# Single changes in a minibinder against a divergent AAA domain-containing protein

The target was a divergent AAA domain-containing protein from Lachnospiraceae.

Target sequence: MDQEKLRITLQIGETIAVEFKRCSNRIENDVYQSVCSFLNRFGGDIYLGVEDDGTVCGVPENAAGDMVKNFIKIISNPNMFTPTIYLSPEIIKYEEKTIIHIHIPISAEVHSFKKEVYDRVDDADVKVTATAQLAMMYIRK

Starting minibinder sequence: QIVIRDIEIPDEDDEKVPAKVIQDKNSPDYLLEDEGARFIIELTYKGEIYTFNSKIGKDGSAFGLPDKKKFSPEEKKIINLIMIVIQLINNQ

Folding the sequences together gives this model.
């Protein structure tokens, strides 16, 4: 990861293609919702250990490996993430802090997390509840 | 040779935004990868034309915007549209 690219990304802030999540030592449901919304729209990048305002707080260095392993386990579990996908998060250093970077491609399919479909609108994840909106998401693919 | 691609992207209301992507096909591949992409993106959004050089992440200048810590909500909407174009270009 180019440090200058990351610096600029942190300065711009969250966008339709960039999500920041403050994490402790585990990855919460809101991260998987963002993975889902990115897959369903234009893809993007998620940075764990970063506050909403772009401040890098880091994740615990000794927990990062297990966090990545658990992330891969969840997105590979068809009872949690449907359809499943393989993503390989990257553990990176930025100014003495540990960040987990997740690159998410555009998917040819419509994904759900815990049986709920999420779309990406601006910098927000939006749960899709209307049948017409869901049908539009499938046509969009 | 210069290649021009006309695409349409959605805004937050799913309204179509015309985008023109201008690329010099004679650019060396390493310039696209190592020194940042050299695309000119021209957006027509709500009757205004926005022109942007797509050097995101390479030279410290992105979207033709000044180096600043805050962007207005309107600037963020333009940034989102540019990010969509970049995602479509990079995702092939």
């Amino acid at each position: 990861m180019d440090q200058e690219k990351l610096r600029i990304t942190l300065q711009i802030g969250e966008t339709i293609a960039v999500e920041f999540k403050r994490c402790s030592n585990r990855i919460e449901n809101d991260v998987y919702q963002s993975v889902c919304s990115f897959l369903n729209r234009f893809g993007g990048d998620i940075y764990l250990g970063v506050e909403d305002d772009g401040t890098v707080c880091g994740v615990p260095e000794n927990a990062a490996g297990d966090m990545v392993k658990n992330f891969i386990k969840i997105i590979s579990n068809p009872n949690m993430f449907t359809p499943t996908i393989y993503l390989s998060p990257e553990i990176i250093k930025y100014e003495e802090k540990t960040i987990i970077h997740i690159h998410i491609p555009i998917s040819a399919e419509v994904h759900s997390f815990k049986k709920e479909v999420y779309d990406r609108v601006d910098d927000a994840d939006v749960k899709v509840t209307a049948t017409a909106q869901l049908a539009m998401m499938y046509i969009r693919k | 040779q210069i290649v021009i691609r006309d695409i349409e992207i959605p805004d937050e209301d799913d309204e179509k935004v015309p985008a023109k992507v201008i690329q010099d096909k004679n650019s060396p591949d390493y310039l696209l990868e190592d020194e940042g992409a050299r695309f000119i993106i021209e957006l027509t959004y709500k009757g205004e034309i926005y022109t942007f050089n797509s050097k995101i992440g390479k030279d410290g200048s992105a979207f033709g915007l000044p180096d600043k810590k805050k962007f207005s909500p309107e600037e963020k909407k333009i940034i989102n549209l540019i990010m969509i174009v970049i995602q479509l270009i990079n995702n092939q």

All structures and binding outcomes described here were computed, and none was measured experimentally.

## N91L

N91L left predicted binding essentially unchanged, and the starting design remained the parent. N91, near the end of binder helix 2, had packed against target I106. Leucine made no persistent target contact, while binder L65 gained one with target I12. The I106 contact therefore appeared dispensable, or was offset by this gain.

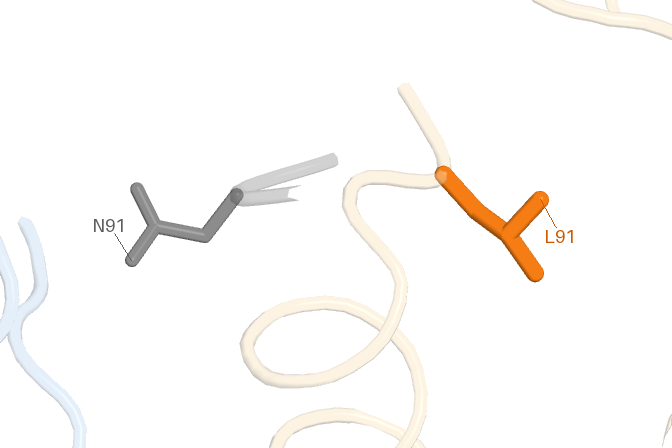
N91L with the parent overlaid on the mutant pose, the old side chain gray and the new one orange; target residues, blue in the close-ups, are too distant to appear here. In every panel, a dashed line is a polar contact in that particular model; the text goes by what most predictions agree on, which may be fewer bonds.

## E12D

E12D reduced predicted binding and was not kept. The glutamate, in a binder loop, had grazed target D122, whereas the shorter aspartate grazed target R41. Binder K76 also gained packing with target T15 and a salt bridge to target D123. These seemingly favorable contacts did not explain the decline.

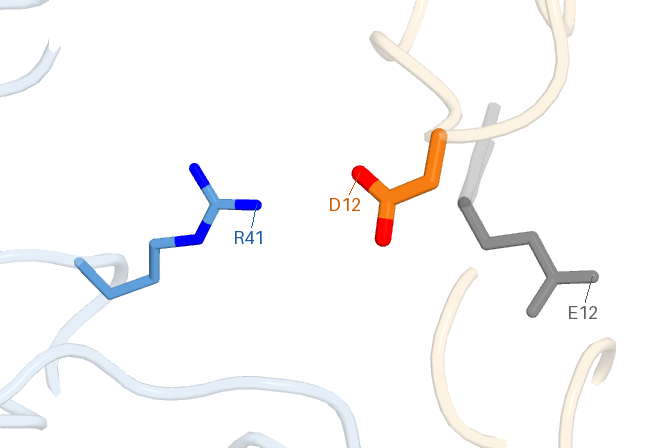
E12D near target R41, with the parent overlaid on the mutant pose.

## D14V

D14V was predicted to be deleterious, so the parent stood. D14, on binder strand 2, had formed a salt bridge with target R41, which uncharged valine could not replace. Binder D67 and K76 also lost hydrogen bonds to target Q11 and the E14 backbone, respectively, and binder I79 lost its packing against target I12. The charge pair may have helped seat the wider interface.

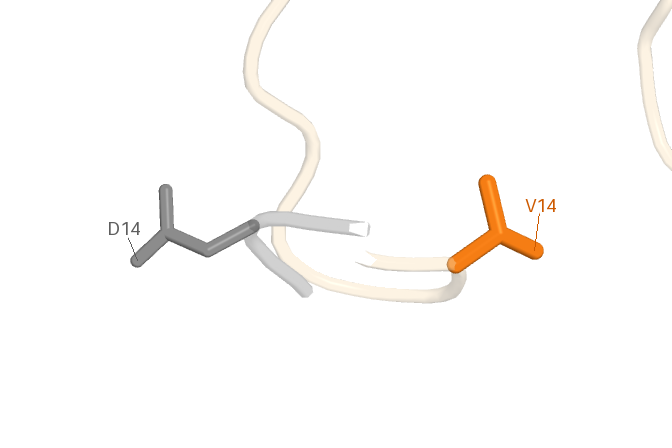
D14V with the parent overlaid on the mutant pose and no target residue near enough to show.

## N91Y

N91Y was predicted to be neutral and was not adopted. Tyrosine packed against target I106, as asparagine had. Together with N91L, this suggested that the end of binder helix 2 tolerated varied side chains but gained little from extra nonpolar surface.

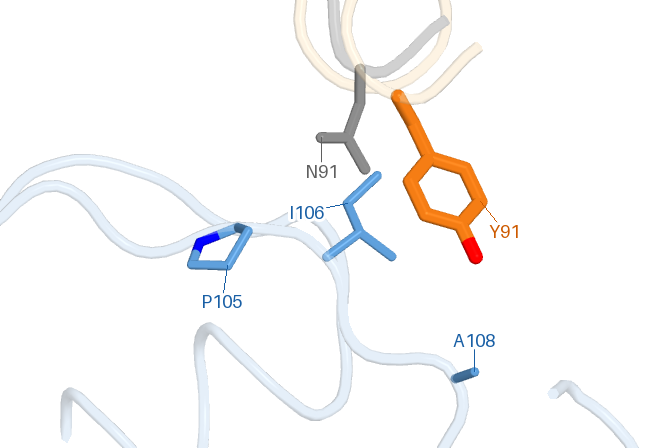
N91Y beside target P105, I106 and A108.

## M83K

Predicted affinity fell sharply with M83K, which was discarded. M83, in binder helix 2, had packed against target T15 and A17, and the mutant could not be placed on the target with confidence. Lysine is about as long and flexible as methionine, so the likely cost was a charge in a snug, largely nonpolar contact.

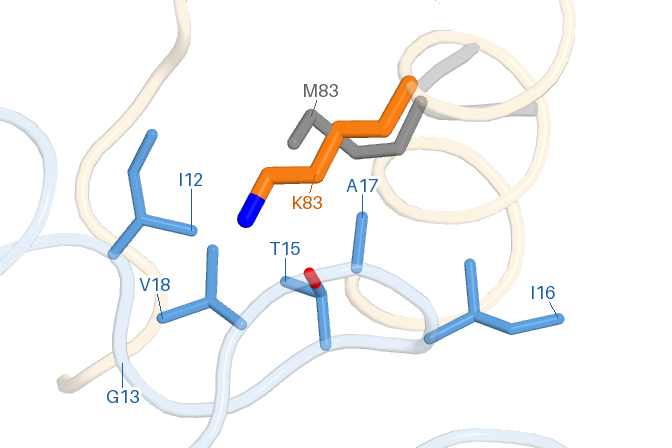
M83K overlaid on the parent pose, with target I12, G13 and T15 through V18.

## Q87L

The Q87L mutant was a poorer predicted binder than the parent and was set aside. Q87, in binder helix 2, had packed against target A17 and F42 and hydrogen-bonded to the F42 backbone. Leucine preserved the packing but could not form the bond, and the pose shifted. Binder S61 and F63 gained packing with target K5 and I8, respectively, while binder D59 came close to the like-charged target D2. Packing alone seemed insufficient to hold the original pose.

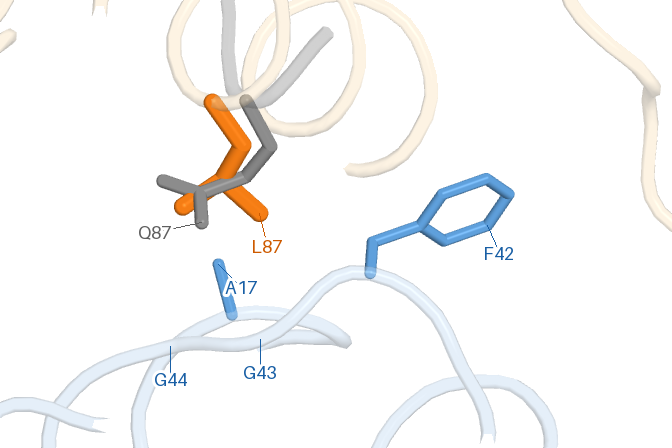
Q87L with target A17, F42, G43 and G44.

## I79L

I79L was predicted to impair binding severely and was not retained. I79, in binder helix 2, had packed against target I12, and with leucine no reliable pose emerged. The two side chains match in size and are both hydrophobic, so the position of the branch may have mattered, either against the target or within the binder.

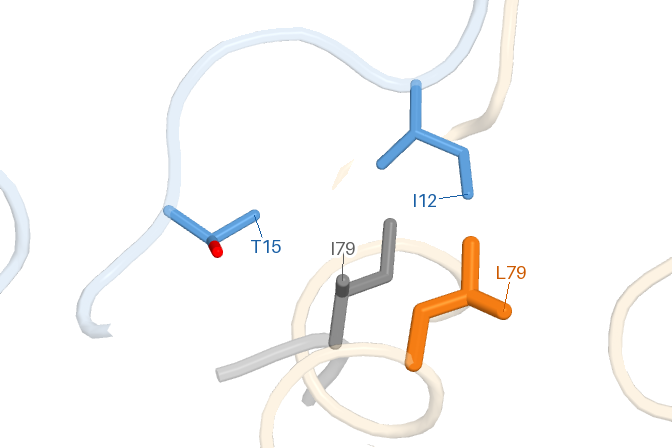
I79L near target I12 and T15.

## Q87R

Q87R greatly reduced predicted binding, and the parent was kept. Glutamine's packing and backbone hydrogen bond at target F42 gave way to an uncertain pose. Arginine can donate hydrogen bonds, but it was probably too long, or too costly to bury, for this site.

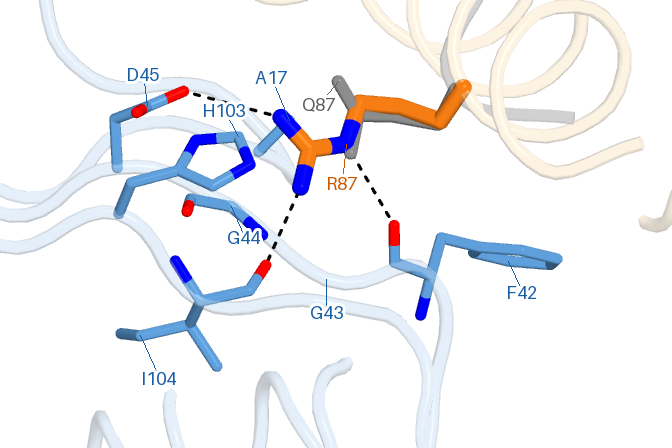
Q87R with target A17, F42 through D45, H103 and I104.

## Q87G

Q87G was predicted to be strongly deleterious and was dropped. No dependable pose was found. Glycine removed the side chain that had supplied both the hydrogen bond and the packing against target A17 and F42, and it may also have loosened the binder helix.

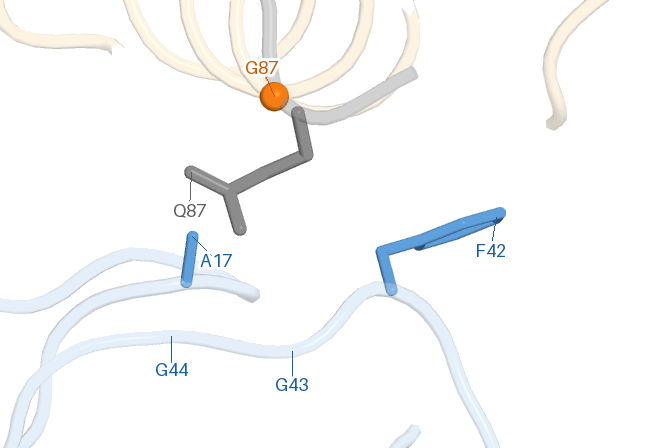
Q87G beside target A17, F42, G43 and G44.

## Q87H

With Q87H, predicted affinity fell steeply, and the change was not carried forward. The mutant had no well-defined placement. Histidine is polar, but its rigid ring presumably could not reproduce glutamine's reach to the target F42 backbone. The substitutions at this position together suggested a need for both a close fit and a precisely placed hydrogen-bonding group.

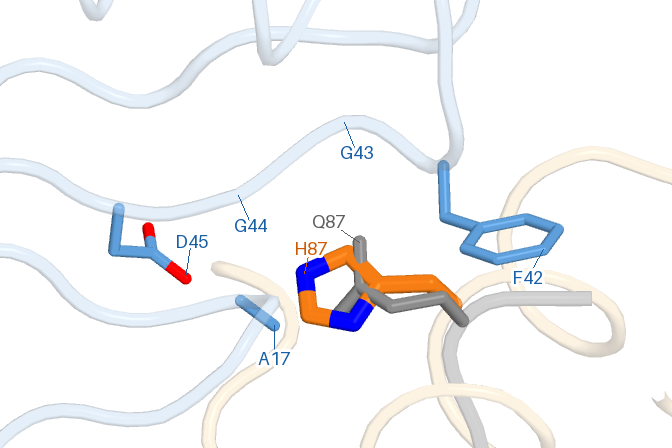
Q87H with target A17 and F42 through D45.

## K76R

K76R improved predicted binding, and this mutant became the parent. K76, in binder helix 2, had hydrogen-bonded to the backbone of target E14, whereas arginine bonded to the backbones of both I12 and E14. Its guanidinium group has several donors, which probably suited the neighboring carbonyls where a target helix gives way to a loop. Binder A62 and D67 also gained packing with target I8 and Q11, respectively.

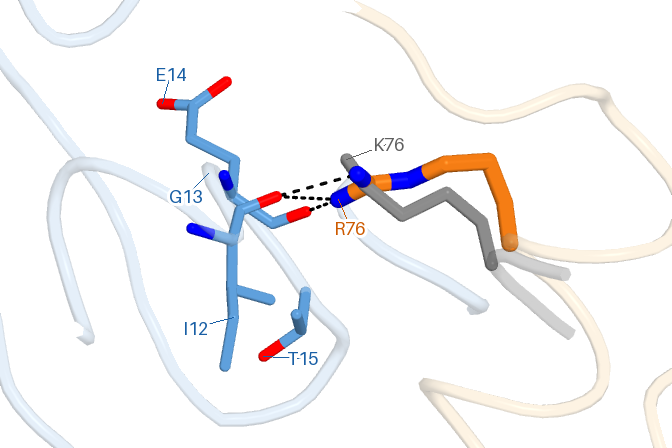
K76R with target I12, G13, E14 and T15.

## G60K

G60K was predicted to impair binding, leaving K76R as the parent. G60, on binder strand 5, had only brushed target Q11. Lysine packed against that residue and hydrogen-bonded to its backbone, but binder A62 and D67 lost their packing with target I8 and Q11. The long side chain may have won its own contacts at the expense of others.

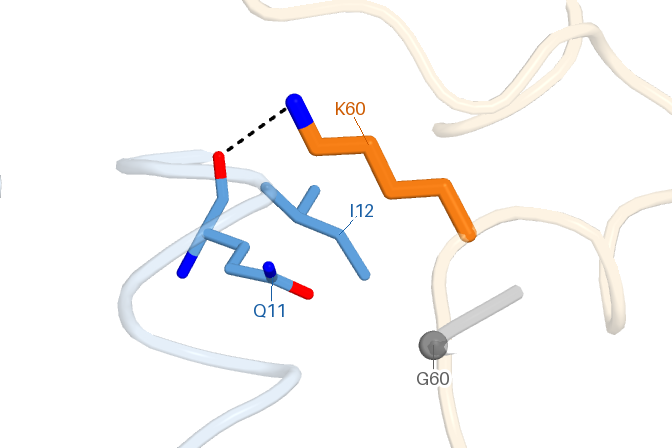
G60K near target Q11 and I12, with the parent overlaid on the mutant pose.

## G57A

Predicted affinity rose with G57A, which joined K76R in the parent. G57, on binder strand 4, had made no lasting target contact, whereas alanine packed against target D2. The methyl group may have filled a small gap and stiffened the strand. The improvement came despite lost packing between binder I56 and target I8, and between binder D67 and target Q11.

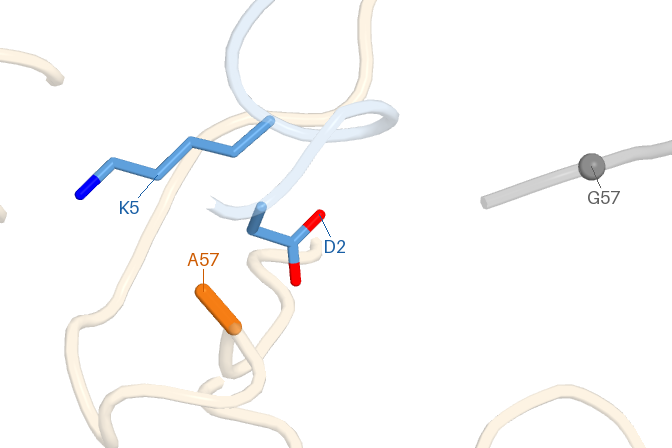
G57A near target D2 and K5, with the parent overlaid on the mutant pose.

## E12K

The E12K mutant was a much poorer predicted binder and was discarded. In the parent, the binder's loop residue E12 had no persistent target contact. Lysine formed a salt bridge with target D122, and the pose shifted. The new pair may have favored a less suitable placement, although the decline with E12D also hinted at a role for glutamate that the contacts did not reveal.

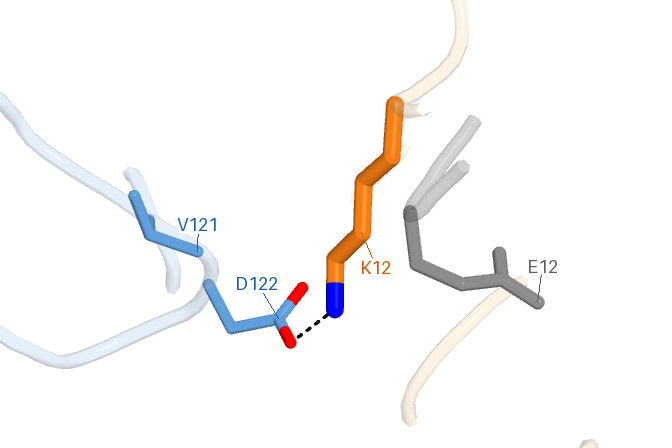
E12K with target V121 and D122.

## G64M

G64M was predicted to be beneficial, making K76R+G57A+G64M the parent. G64, on binder strand 5, had made only marginal contact with target I8. Methionine packed against target I12, and binder N80 gained packing with target T15. A flexible, nonpolar side chain plausibly covered hydrophobic surface on the target helix that glycine could not reach.

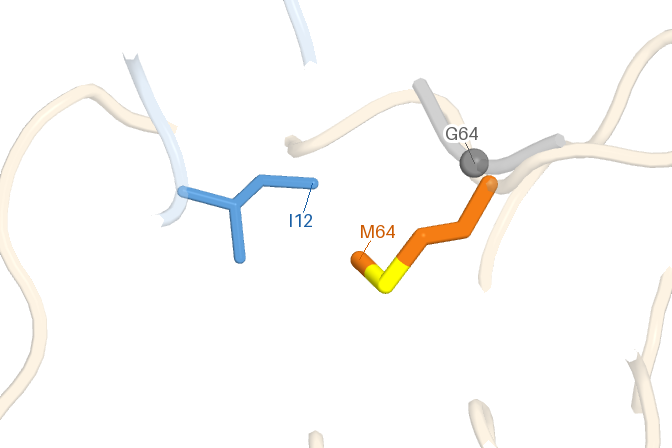
G64M beside target I12.

## I56V

Predicted binding was about the same after I56V, and the parent was retained. Neither side chain at this position on binder strand 4 made steady contact with the target. Valine kept the β-branching that suits a strand, so the missing carbon probably mattered little.

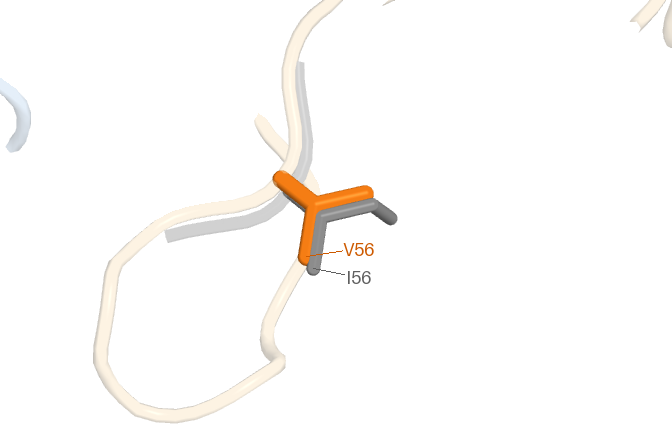
I56V, with no target residue close enough to show.

## L88V

L88V was predicted to be neutral and was not taken up. L88, in binder helix 2, had lightly touched target F42 and I106, and the shorter valine kept neither contact. Binder N91 also lost a hydrogen bond to the target I106 backbone. As with the changes at position 91, this edge of the interface appeared to contribute little.

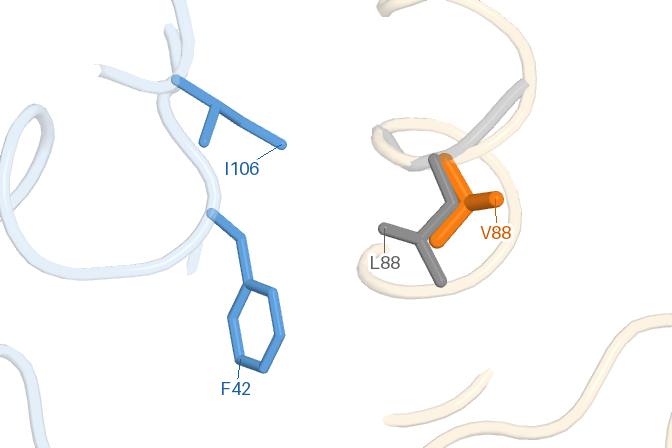
L88V near target F42 and I106.

## K58M

K58M reduced predicted binding markedly, so the parent stood. K58, in a binder loop, had hydrogen-bonded through its backbone to target D2. Methionine only skimmed target D2, E4, K5 and I8, while binder N80 exchanged its packing against target T15 for a hydrogen bond to target D122. Since methionine has the same backbone, the bond was presumably lost indirectly, perhaps because lysine's charge had helped position the loop near acidic D2 and E4.

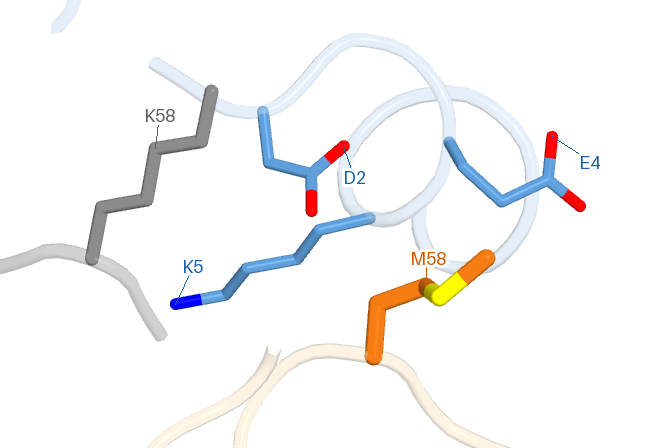
K58M near target D2, E4 and K5, with the parent overlaid on the mutant pose.

## A62D

A62D caused a large fall in predicted affinity and was not kept. A62, on binder strand 5, had just reached target K5. Aspartate packed against this lysine without forming a salt bridge. Meanwhile, binder K55 lost its salt bridge to target E4, and binder A57 and K58 both lost contact with target D2. A larger, negative side chain near these acidic residues probably disturbed the whole patch.

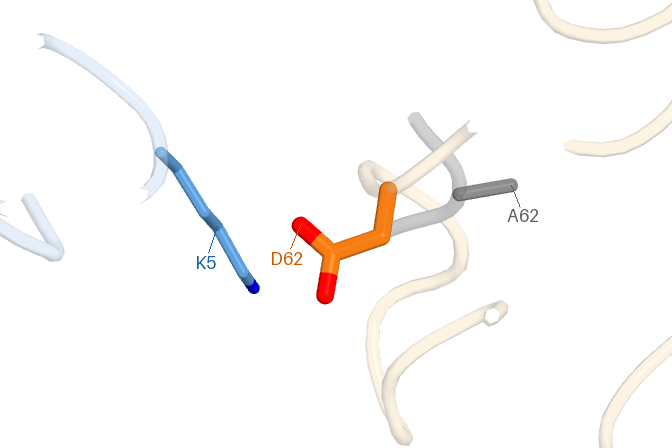
A62D beside target K5.

## The final design and what the predictions favor

The best design was K76R+G57A+G64M, a far better predicted binder than the starting design, with a confidently modelled interface.

Final sequence: QIVIRDIEIPDEDDEKVPAKVIQDKNSPDYLLEDEGARFIIELTYKGEIYTFNSKIAKDGSAFMLPDKKKFSPEERKIINLIMIVIQLINNQ

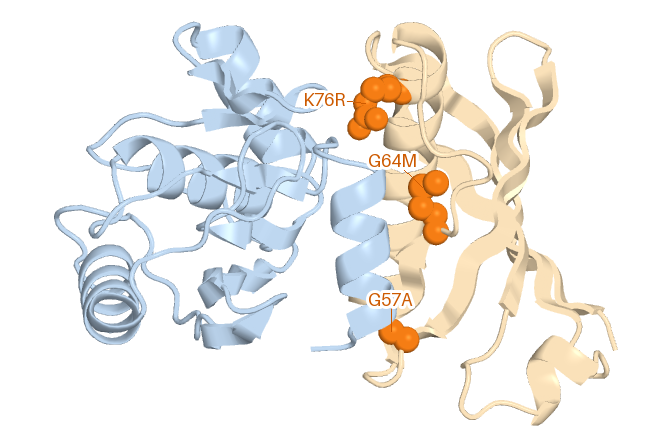
The final complex, with the target pale blue, the binder pale orange and the side chains that differ from the start as orange spheres.

The predictions favored a binder helix that combined close packing with hydrogen bonds to the target backbone. Binder R76 bonded to target I12 and E14, N80 to I16, and Q87 to F42. Between them, binder M83 and I84 supplied nonpolar packing over target T15 through A17 and F42. Arginine was preferred to lysine at position 76, and glutamine to every alternative tried at 87. Binder positions 56, 88 and 91 tolerated the changes tested.

A second patch covered the target's N-terminal region. Here the predictions favored alanine at binder position 57 against target D2, lysine at 58, a small uncharged residue at 62, and methionine at 64 against target I12. Binder F63 and P66 added packing along the target helix, and binder K55 paired with target E4.

The predictions argued against charge at binder position 83, an acid at 62 and lysine at 60. They also disfavored the replacements tried for binder E12, D14 and I79, although none of these was a main contact in the final model. Added salt bridges or hydrogen bonds did not ensure better predicted binding, particularly when they shifted the pose or displaced existing contacts.